# Side-chain recognition between a minibinder and a bacterial peptidyl-prolyl cis-trans isomerase

The target is a bacterial peptidyl-prolyl cis-trans isomerase.

Target sequence: MSAKADGERFLAENAKQEGVQVTPSGLQYTVIQEGNGPKPSASDVVEVHYHGTFINNKTFDSSYNRGQPASFPLNDVIPGWTEGLQLMSVGSIYKFFIPPHLAYGERGVPGAIPPDSVLIFEVELLAIK

Starting binder sequence: MTELERKRNELAQKELDKGNVSVGIAKEKDDKGEDEYLANVLAGAEAFVLKISKEDYEFLKKNEKDAIKYLKKVMKKHGLTMSNFEFYR

All structures and outcomes here are computed predictions, and none has been tested by experiment.

## E15Q+N20Q+E86Y

In the starting design, the first running best, binder E15 grazes target P69 and A70. The binder's loop residue N20 hydrogen-bonds to target R66 and the backbone of P69, and its strand residue E86 forms a salt bridge with target R107.

Predicted binding is greatly reduced. Q15 remains peripheral, Q20 keeps only its backbone hydrogen bond to R66 and a contact with Q68, and Y86 finds no steady partner. Binder Y88 also loses its hydrogen bond to R107. These polar losses probably outweigh a new bond from binder R89 to R107.

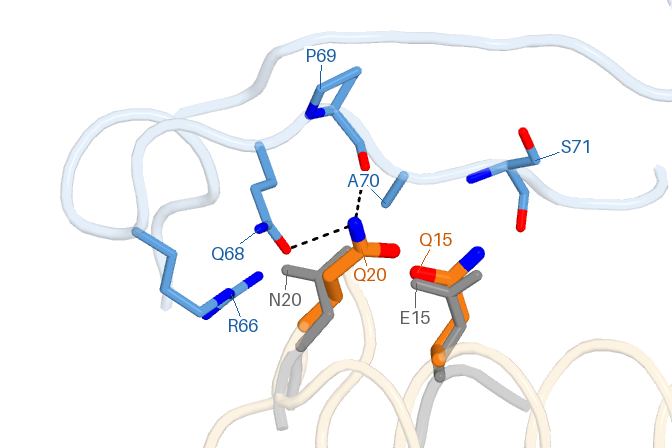
N20Q and E15Q near target R66, Q68, P69 and A70, with old side chains gray, new ones orange and target residues blue. Throughout, dashed lines are the polar contacts of just the one model drawn; the text follows the consensus of the predictions, so the two can differ.

## E15M+S22H+E28S+A45Y

Besides the peripheral E15, this mutant changes binder S22, which hydrogen-bonds to target D61, and E28, which rests on target P110. It also replaces A45, a loop residue nestled against target V77, I78 and W81.

It ranks far worse, and the complex cannot be modelled reliably. Tyrosine may be too large for the hydrophobic pocket around binder position 45, though any of the edits could contribute.

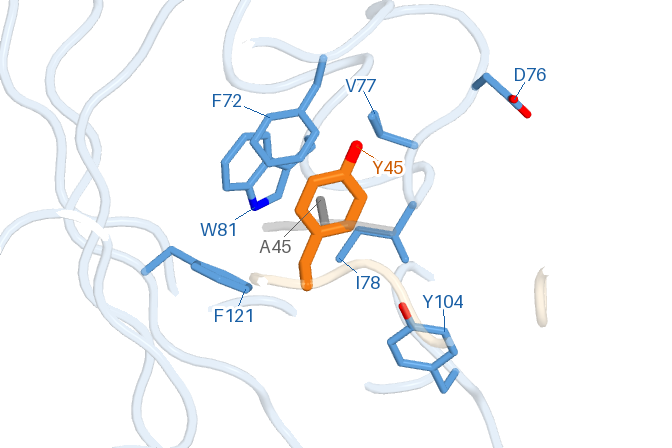
A45Y with target V77, I78, W81 and F121.

## L11M+N20T+E28K+Y88S

Binder L11, in the first helix, leans on target P73, while N20 holds the target's R66 region and E28 meets its P110. Binder Y88, on the last strand, lies along target Y104 and R107 through P110, hydrogen-bonding to R107.

The predicted effect is strongly negative. M11 adds contact with target S71, but T20 loses asparagine's side-chain hydrogen bonds, K28 leaves the interface and S88 only skims the target loop. Binder E86 loses its salt bridge too, so the damage is probably shared among several sites.

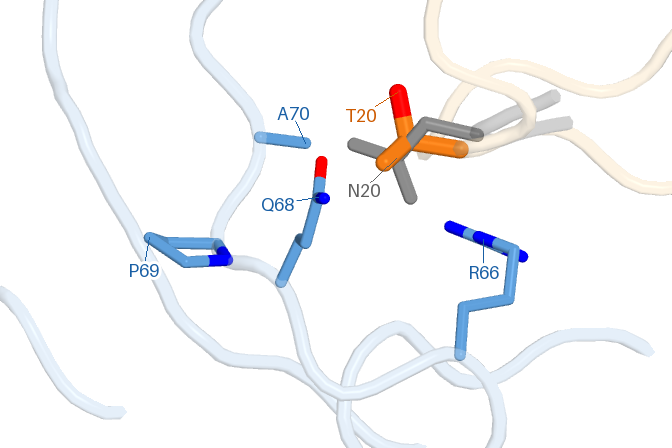
N20T beside target R66, Q68, P69 and A70.

## Y88A

This edit alone removes the binder ring that covers target Y104 and the R107 to P110 loop.

The change is predicted to be damaging. A88 makes only faint contact with Y104 and V109 and has no side-chain hydrogen bond to offer R107. The position appears to need enough reach to engage the loop.

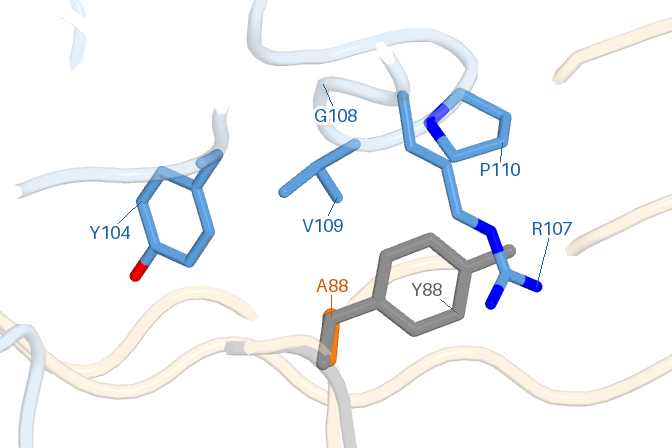
Y88A opposite target Y104 and residues R107 to P110.

## E28Y+E46H+Y88I

Binder E46 lies against target F72 and V77, with its negative charge close to target D76. It changes together with E28, beside target P110, and Y88, along the target's R107 loop.

The mutant ranks worse. H46 removes the like-charge pairing and hydrogen-bonds to the D76 backbone. However, Y28 makes no lasting contact, and I88 touches only Y104 and R107, with no hydrogen bond. Those losses could mask a gain at position 46.

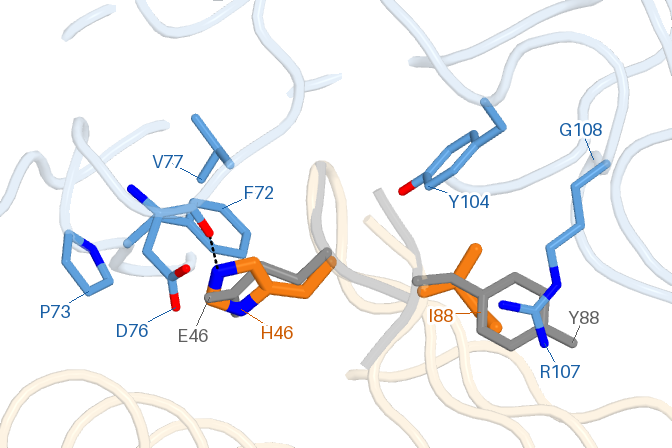
Y88I and E46H with target F72, D76, V77, Y104 and R107.

## A47K

Binder A47, on the third strand, sets its methyl group against target Y104 and V109.

Predicted binding is sharply reduced, and no dependable binding mode emerges. The likely cause is that a long, charged side chain cannot fit a snug, largely nonpolar space.

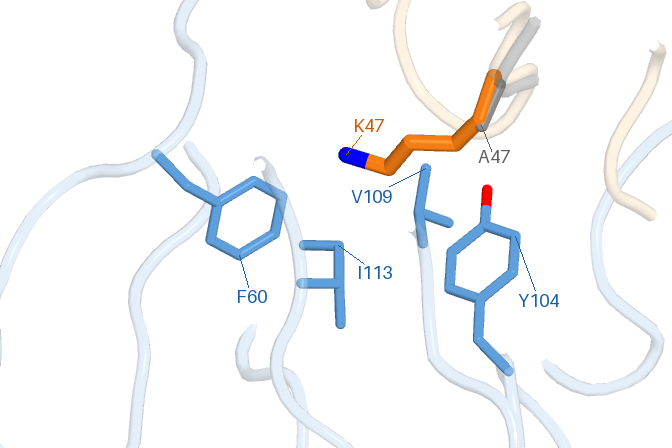
A47K among target F60, Y104, V109 and I113.

## L4H+I25L+L42D+A45R

Binder L4 touches target N75 and D76, and I25 brushes target G111. Binder L42 lies against target D61 and A112, while A45 occupies the pocket by target W81.

This combination is predicted to be severely damaging and leaves the binder's placement uncertain. Plausibly, D42 repels target D61 and R45 forces bulk and charge into a hydrophobic site, but the causes cannot be separated.

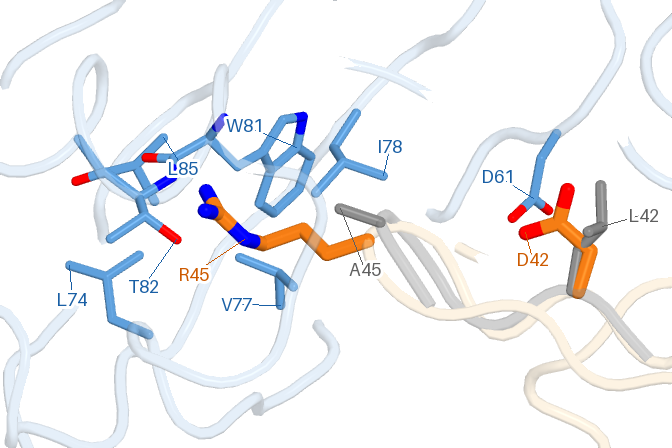
A45R and L42D, laid onto the earlier design's pose, with target D61, V77, I78 and W81.

## A26R

Binder A26, on the first strand, contacts the ring of target P110.

The mutant ranks worse. R26 hydrogen-bonds to the backbone of target G111, but neither it nor binder E28 now rests on P110. The new bond, probably exposed to water, seems a poor exchange for close nonpolar contact.

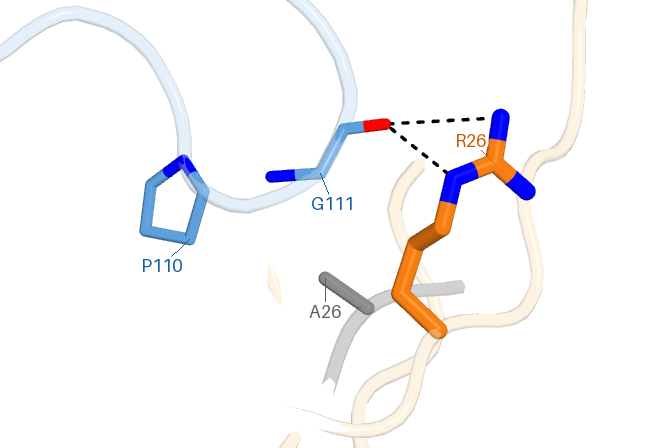
A26R next to target P110 and G111.

## S22E+A47V+Y88F

Binder S22 hydrogen-bonds to target D61, A47 meets target Y104 and V109, and Y88 spans the neighboring target loop.

The predicted effect is large and negative. E22 gains a salt bridge with target R66 but puts a negative charge beside D61. V47 keeps alanine's partners, perhaps with crowding, and F88 loses both the hydrogen bond to R107 and contact with Y104. Each edit could carry part of the cost.

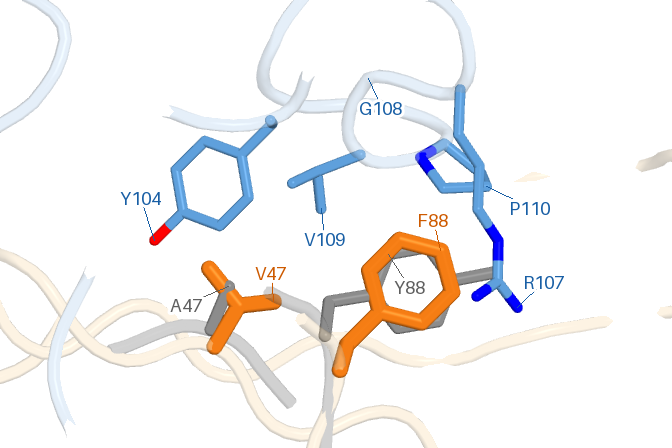
Y88F and A47V with target Y104, R107, V109 and P110.

## V49W

Binder V49, on the third strand, lightly touches target V109 and P110.

Predicted binding is much reduced. W49 merely grazes target R107, while binder E86 and Y88 both lose their polar bonds to that arginine. The large indole probably disturbs the fit of the target loop, which new contacts from binder N40 and L42 do not repair.

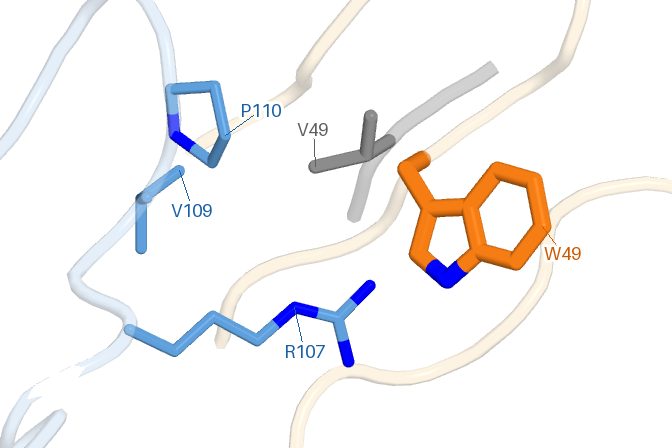
V49W near target R107, V109 and P110.

## S22K+A45G+E46D+A47L

Binder S22, the partner of target D61, changes along with three consecutive residues. A45 sits by target W81, E46 by F72 and V77, and A47 by Y104 and V109.

The mutant ranks far worse and has no trustworthy docked structure. Glycine may leave the pocket empty and loosen the loop, while leucine may overfill the space at position 47. Neither explanation is tested separately.

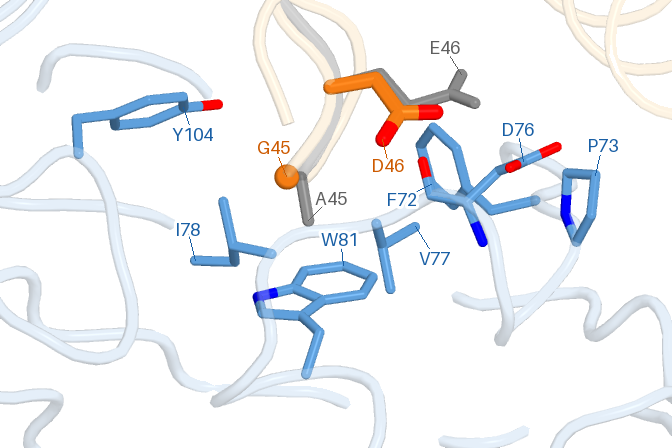
A45G and E46D with target F72, D76, V77, I78 and W81.

## E46Q

Binder E46 covers target F72 and V77 with its carboxylate near that of target D76. Glutamine has almost the same shape and is neutral.

Predicted binding is improved, and this mutant becomes the running best. Q46 keeps both nonpolar contacts and hydrogen-bonds to the D76 backbone. The amide likely helps by removing repulsion and supplying a donor that glutamate lacks.

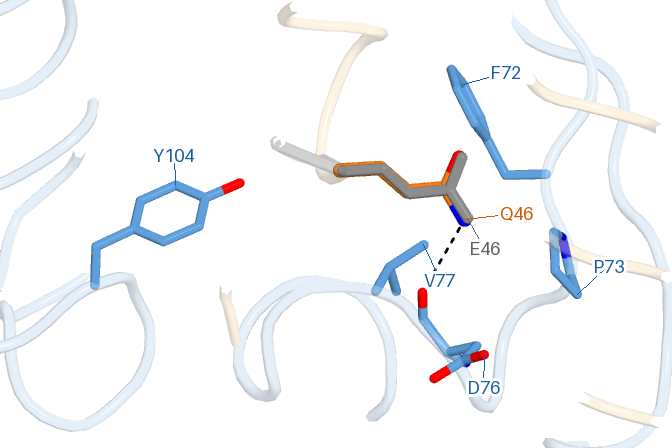
E46Q beside target F72, D76 and V77.

## L4M+E5T+E15Q

These edits all lie in the binder's first helix. In the running best, L4 brushes target N75 and D76, E5 brushes D76, and E15 contacts target A70.

Together they are predicted to be tolerated, with no clear gain, and are not carried forward. M4 settles against target P73, N75 and D76, T5 loses contact, and Q15 stays on A70. These helix positions seem permissive, which suggests that E15Q is not the main fault in the first mutant.

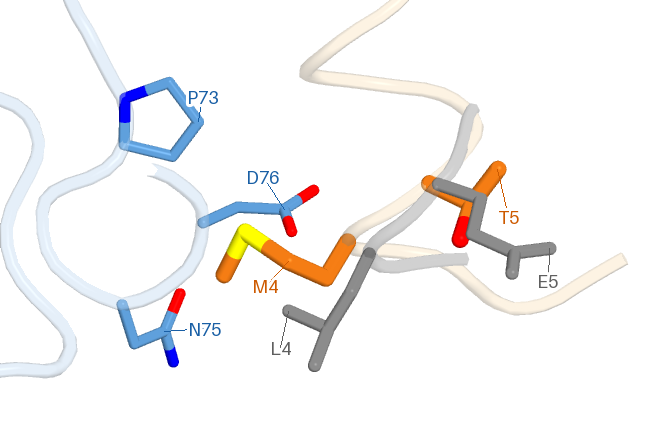
L4M and E5T near target P73, N75 and D76.

## Q46R

Binder Q46 rests on target F72 and V77 and hydrogen-bonds to the D76 backbone.

Predicted binding is essentially unchanged, so Q46 stays. R46 keeps the nonpolar contacts and touches D76 without forming a salt bridge, while binder R89 loses its own salt bridge to D76. Avoiding negative charge at position 46 may matter more than adding positive charge.

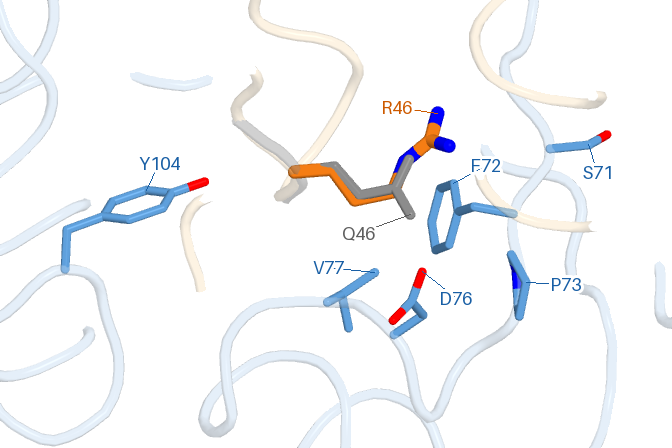
Q46R with target F72, D76, V77 and Y104.

## A45L+A47V+E86M

Binder A45 sits in the pocket and shares a backbone hydrogen bond with target I78. Binder A47 meets target Y104 and V109, and E86 pairs with target R107.

The mutant ranks far below the running best. L45 reaches target F121 but loses I78, including the backbone bond. V47 loses a backbone hydrogen bond to Y104, and M86 has no stable partner. The larger side chains probably displace the binder's loop, compounding the loss of the salt bridge.

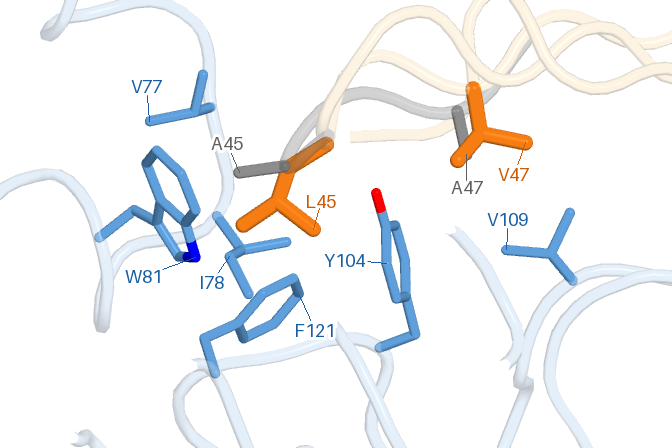
A45L and A47V with target I78, W81, Y104, V109 and F121.

## K7M+K18V+N20K+A43L

Binder K7 touches target V45, and K18 makes a backbone hydrogen bond to target Q68. Binder N20 bonds to target R66, Q68 and P69, while A43 lies just within reach of target Y50, D61 and F72.

The predicted effect is negative. M7 gains contact with target P73 and L43 settles on F72, but V18 disengages. K20 bonds to Q68 yet loses the side-chain bond to R66 and the link to P69. The thinner polar network may account for the decline.

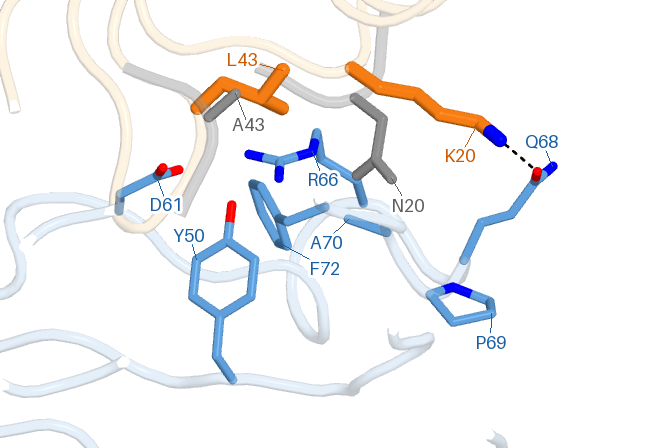
N20K and A43L with target R66, Q68, P69 and F72.

## N40S+A43Q+R89A

Binder N40 hydrogen-bonds to the backbone of target P110, and A43 grazes target Y50, D61 and F72. The binder's terminal R89 forms a salt bridge with target D76.

The combination is predicted to be advantageous and joins E46Q in the running best. S40 preserves the hydrogen bond, Q43 lies against target A70 and F72, and A89 meets target V77. Binder L42 gains contact with target Y104 and I113, and binder G44 adds a backbone bond to Y104. Closer seating of this strand and loop may outweigh the lost salt bridge, although no single edit can be credited.

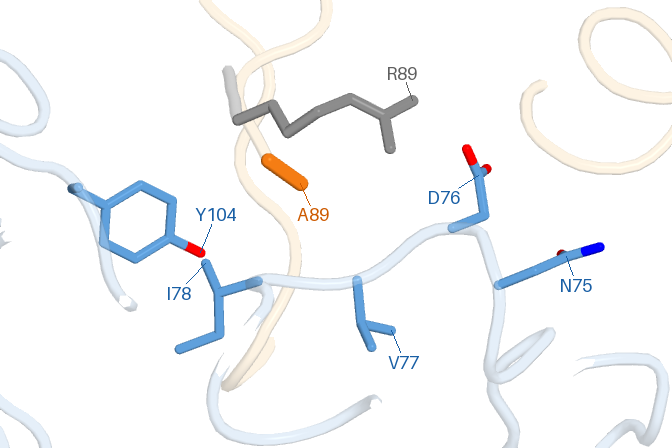
R89A near target N75, D76 and V77.

## L11K+G24A+A45P+Y88R

In the running best, binder L11 only brushes target P73, and G24 brushes target P110 and G111. Binder A45 occupies the pocket, and Y88 contacts target Y104, R107 and V109.

The mutant ranks better, and all four edits are carried forward. K11 hydrogen-bonds to the target's S71 backbone, and A24 meets target G111 and A112. P45 adds target F72 to the pocket contacts and keeps the I78 backbone bond. Its compact ring may fill the pocket and stiffen the loop without displacing it.

R88 still reaches Y104 and R107 and bonds to the target's G108 backbone, despite the like charge of R107. Length combined with a hydrogen-bond donor may let it stand in for tyrosine. The individual contributions remain unresolved.

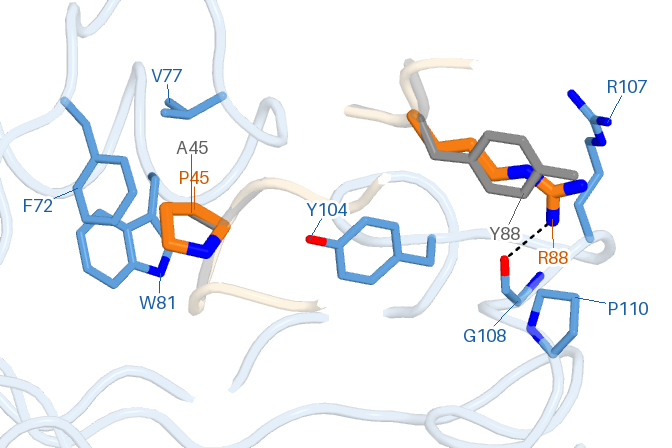
A45P and Y88R with target F72, V77, W81, Y104, R107 and G108.

## I25L

Binder I25, on the first strand, makes only glancing contact with target G111.

Predicted binding is about the same, and the edit is not kept. L25 is equally marginal, so swapping these isomers probably changes little at the interface, although binder E28 slips off target P110.

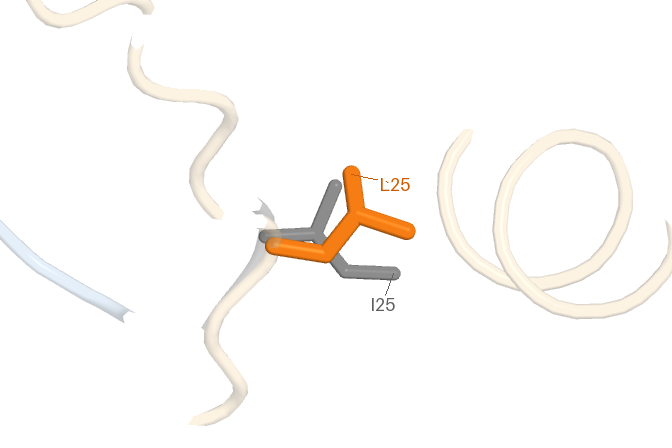
I25L, with no target residue close enough to be drawn.

## The final design

The best design overall carries L11K+G24A+N40S+A43Q+A45P+E46Q+Y88R+R89A. It ranks far better than the starting design, and its interface is predicted with confidence.

Final binder sequence: MTELERKRNEKAQKELDKGNVSVAIAKEKDDKGEDEYLASVLQGPQAFVLKISKEDYEFLKKNEKDAIKYLKKVMKKHGLTMSNFEFRA

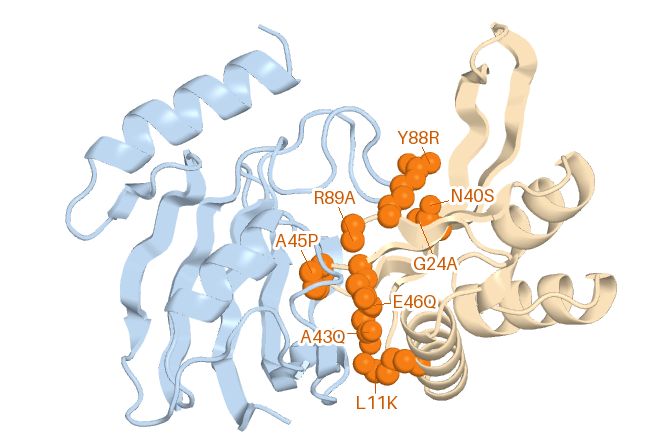
The whole final complex, with the target pale blue, the binder pale orange and side chains that differ from the start as orange spheres.

## What this target wants from a binder

The predictions favor a compact loop at binder positions 44 and 45, anchored by backbone hydrogen bonds to target Y50, D61, I78 and Y104. Alanine or proline at position 45 suits the pocket by target V77, I78 and W81. Mutants with glycine, leucine, tyrosine or arginine there all rank far worse, though each carries other edits. Binder position 46 favors glutamine or arginine over glutamate, given the nearby target D76, and position 47 favors alanine.

Along the target's Y104 to I113 stretch, the predictions favor small side chains at binder positions 24, 26 and 49, leucine at 42, and serine or asparagine at 40. Position 88 appears to need a long side chain able to hydrogen-bond, such as tyrosine or arginine. Binder N20, S22 and E86, facing target R66, D61 and R107 respectively, are worth preserving, although none is changed in isolation. Binder positions 4, 5, 15 and 25 look more permissive.

The predictions argue against bulk or charge in the snug sites at binder positions 45 and 47, a large ring at 49, acidic side chains close to target D61 or D76, and trading contact with target P110 for a peripheral hydrogen bond.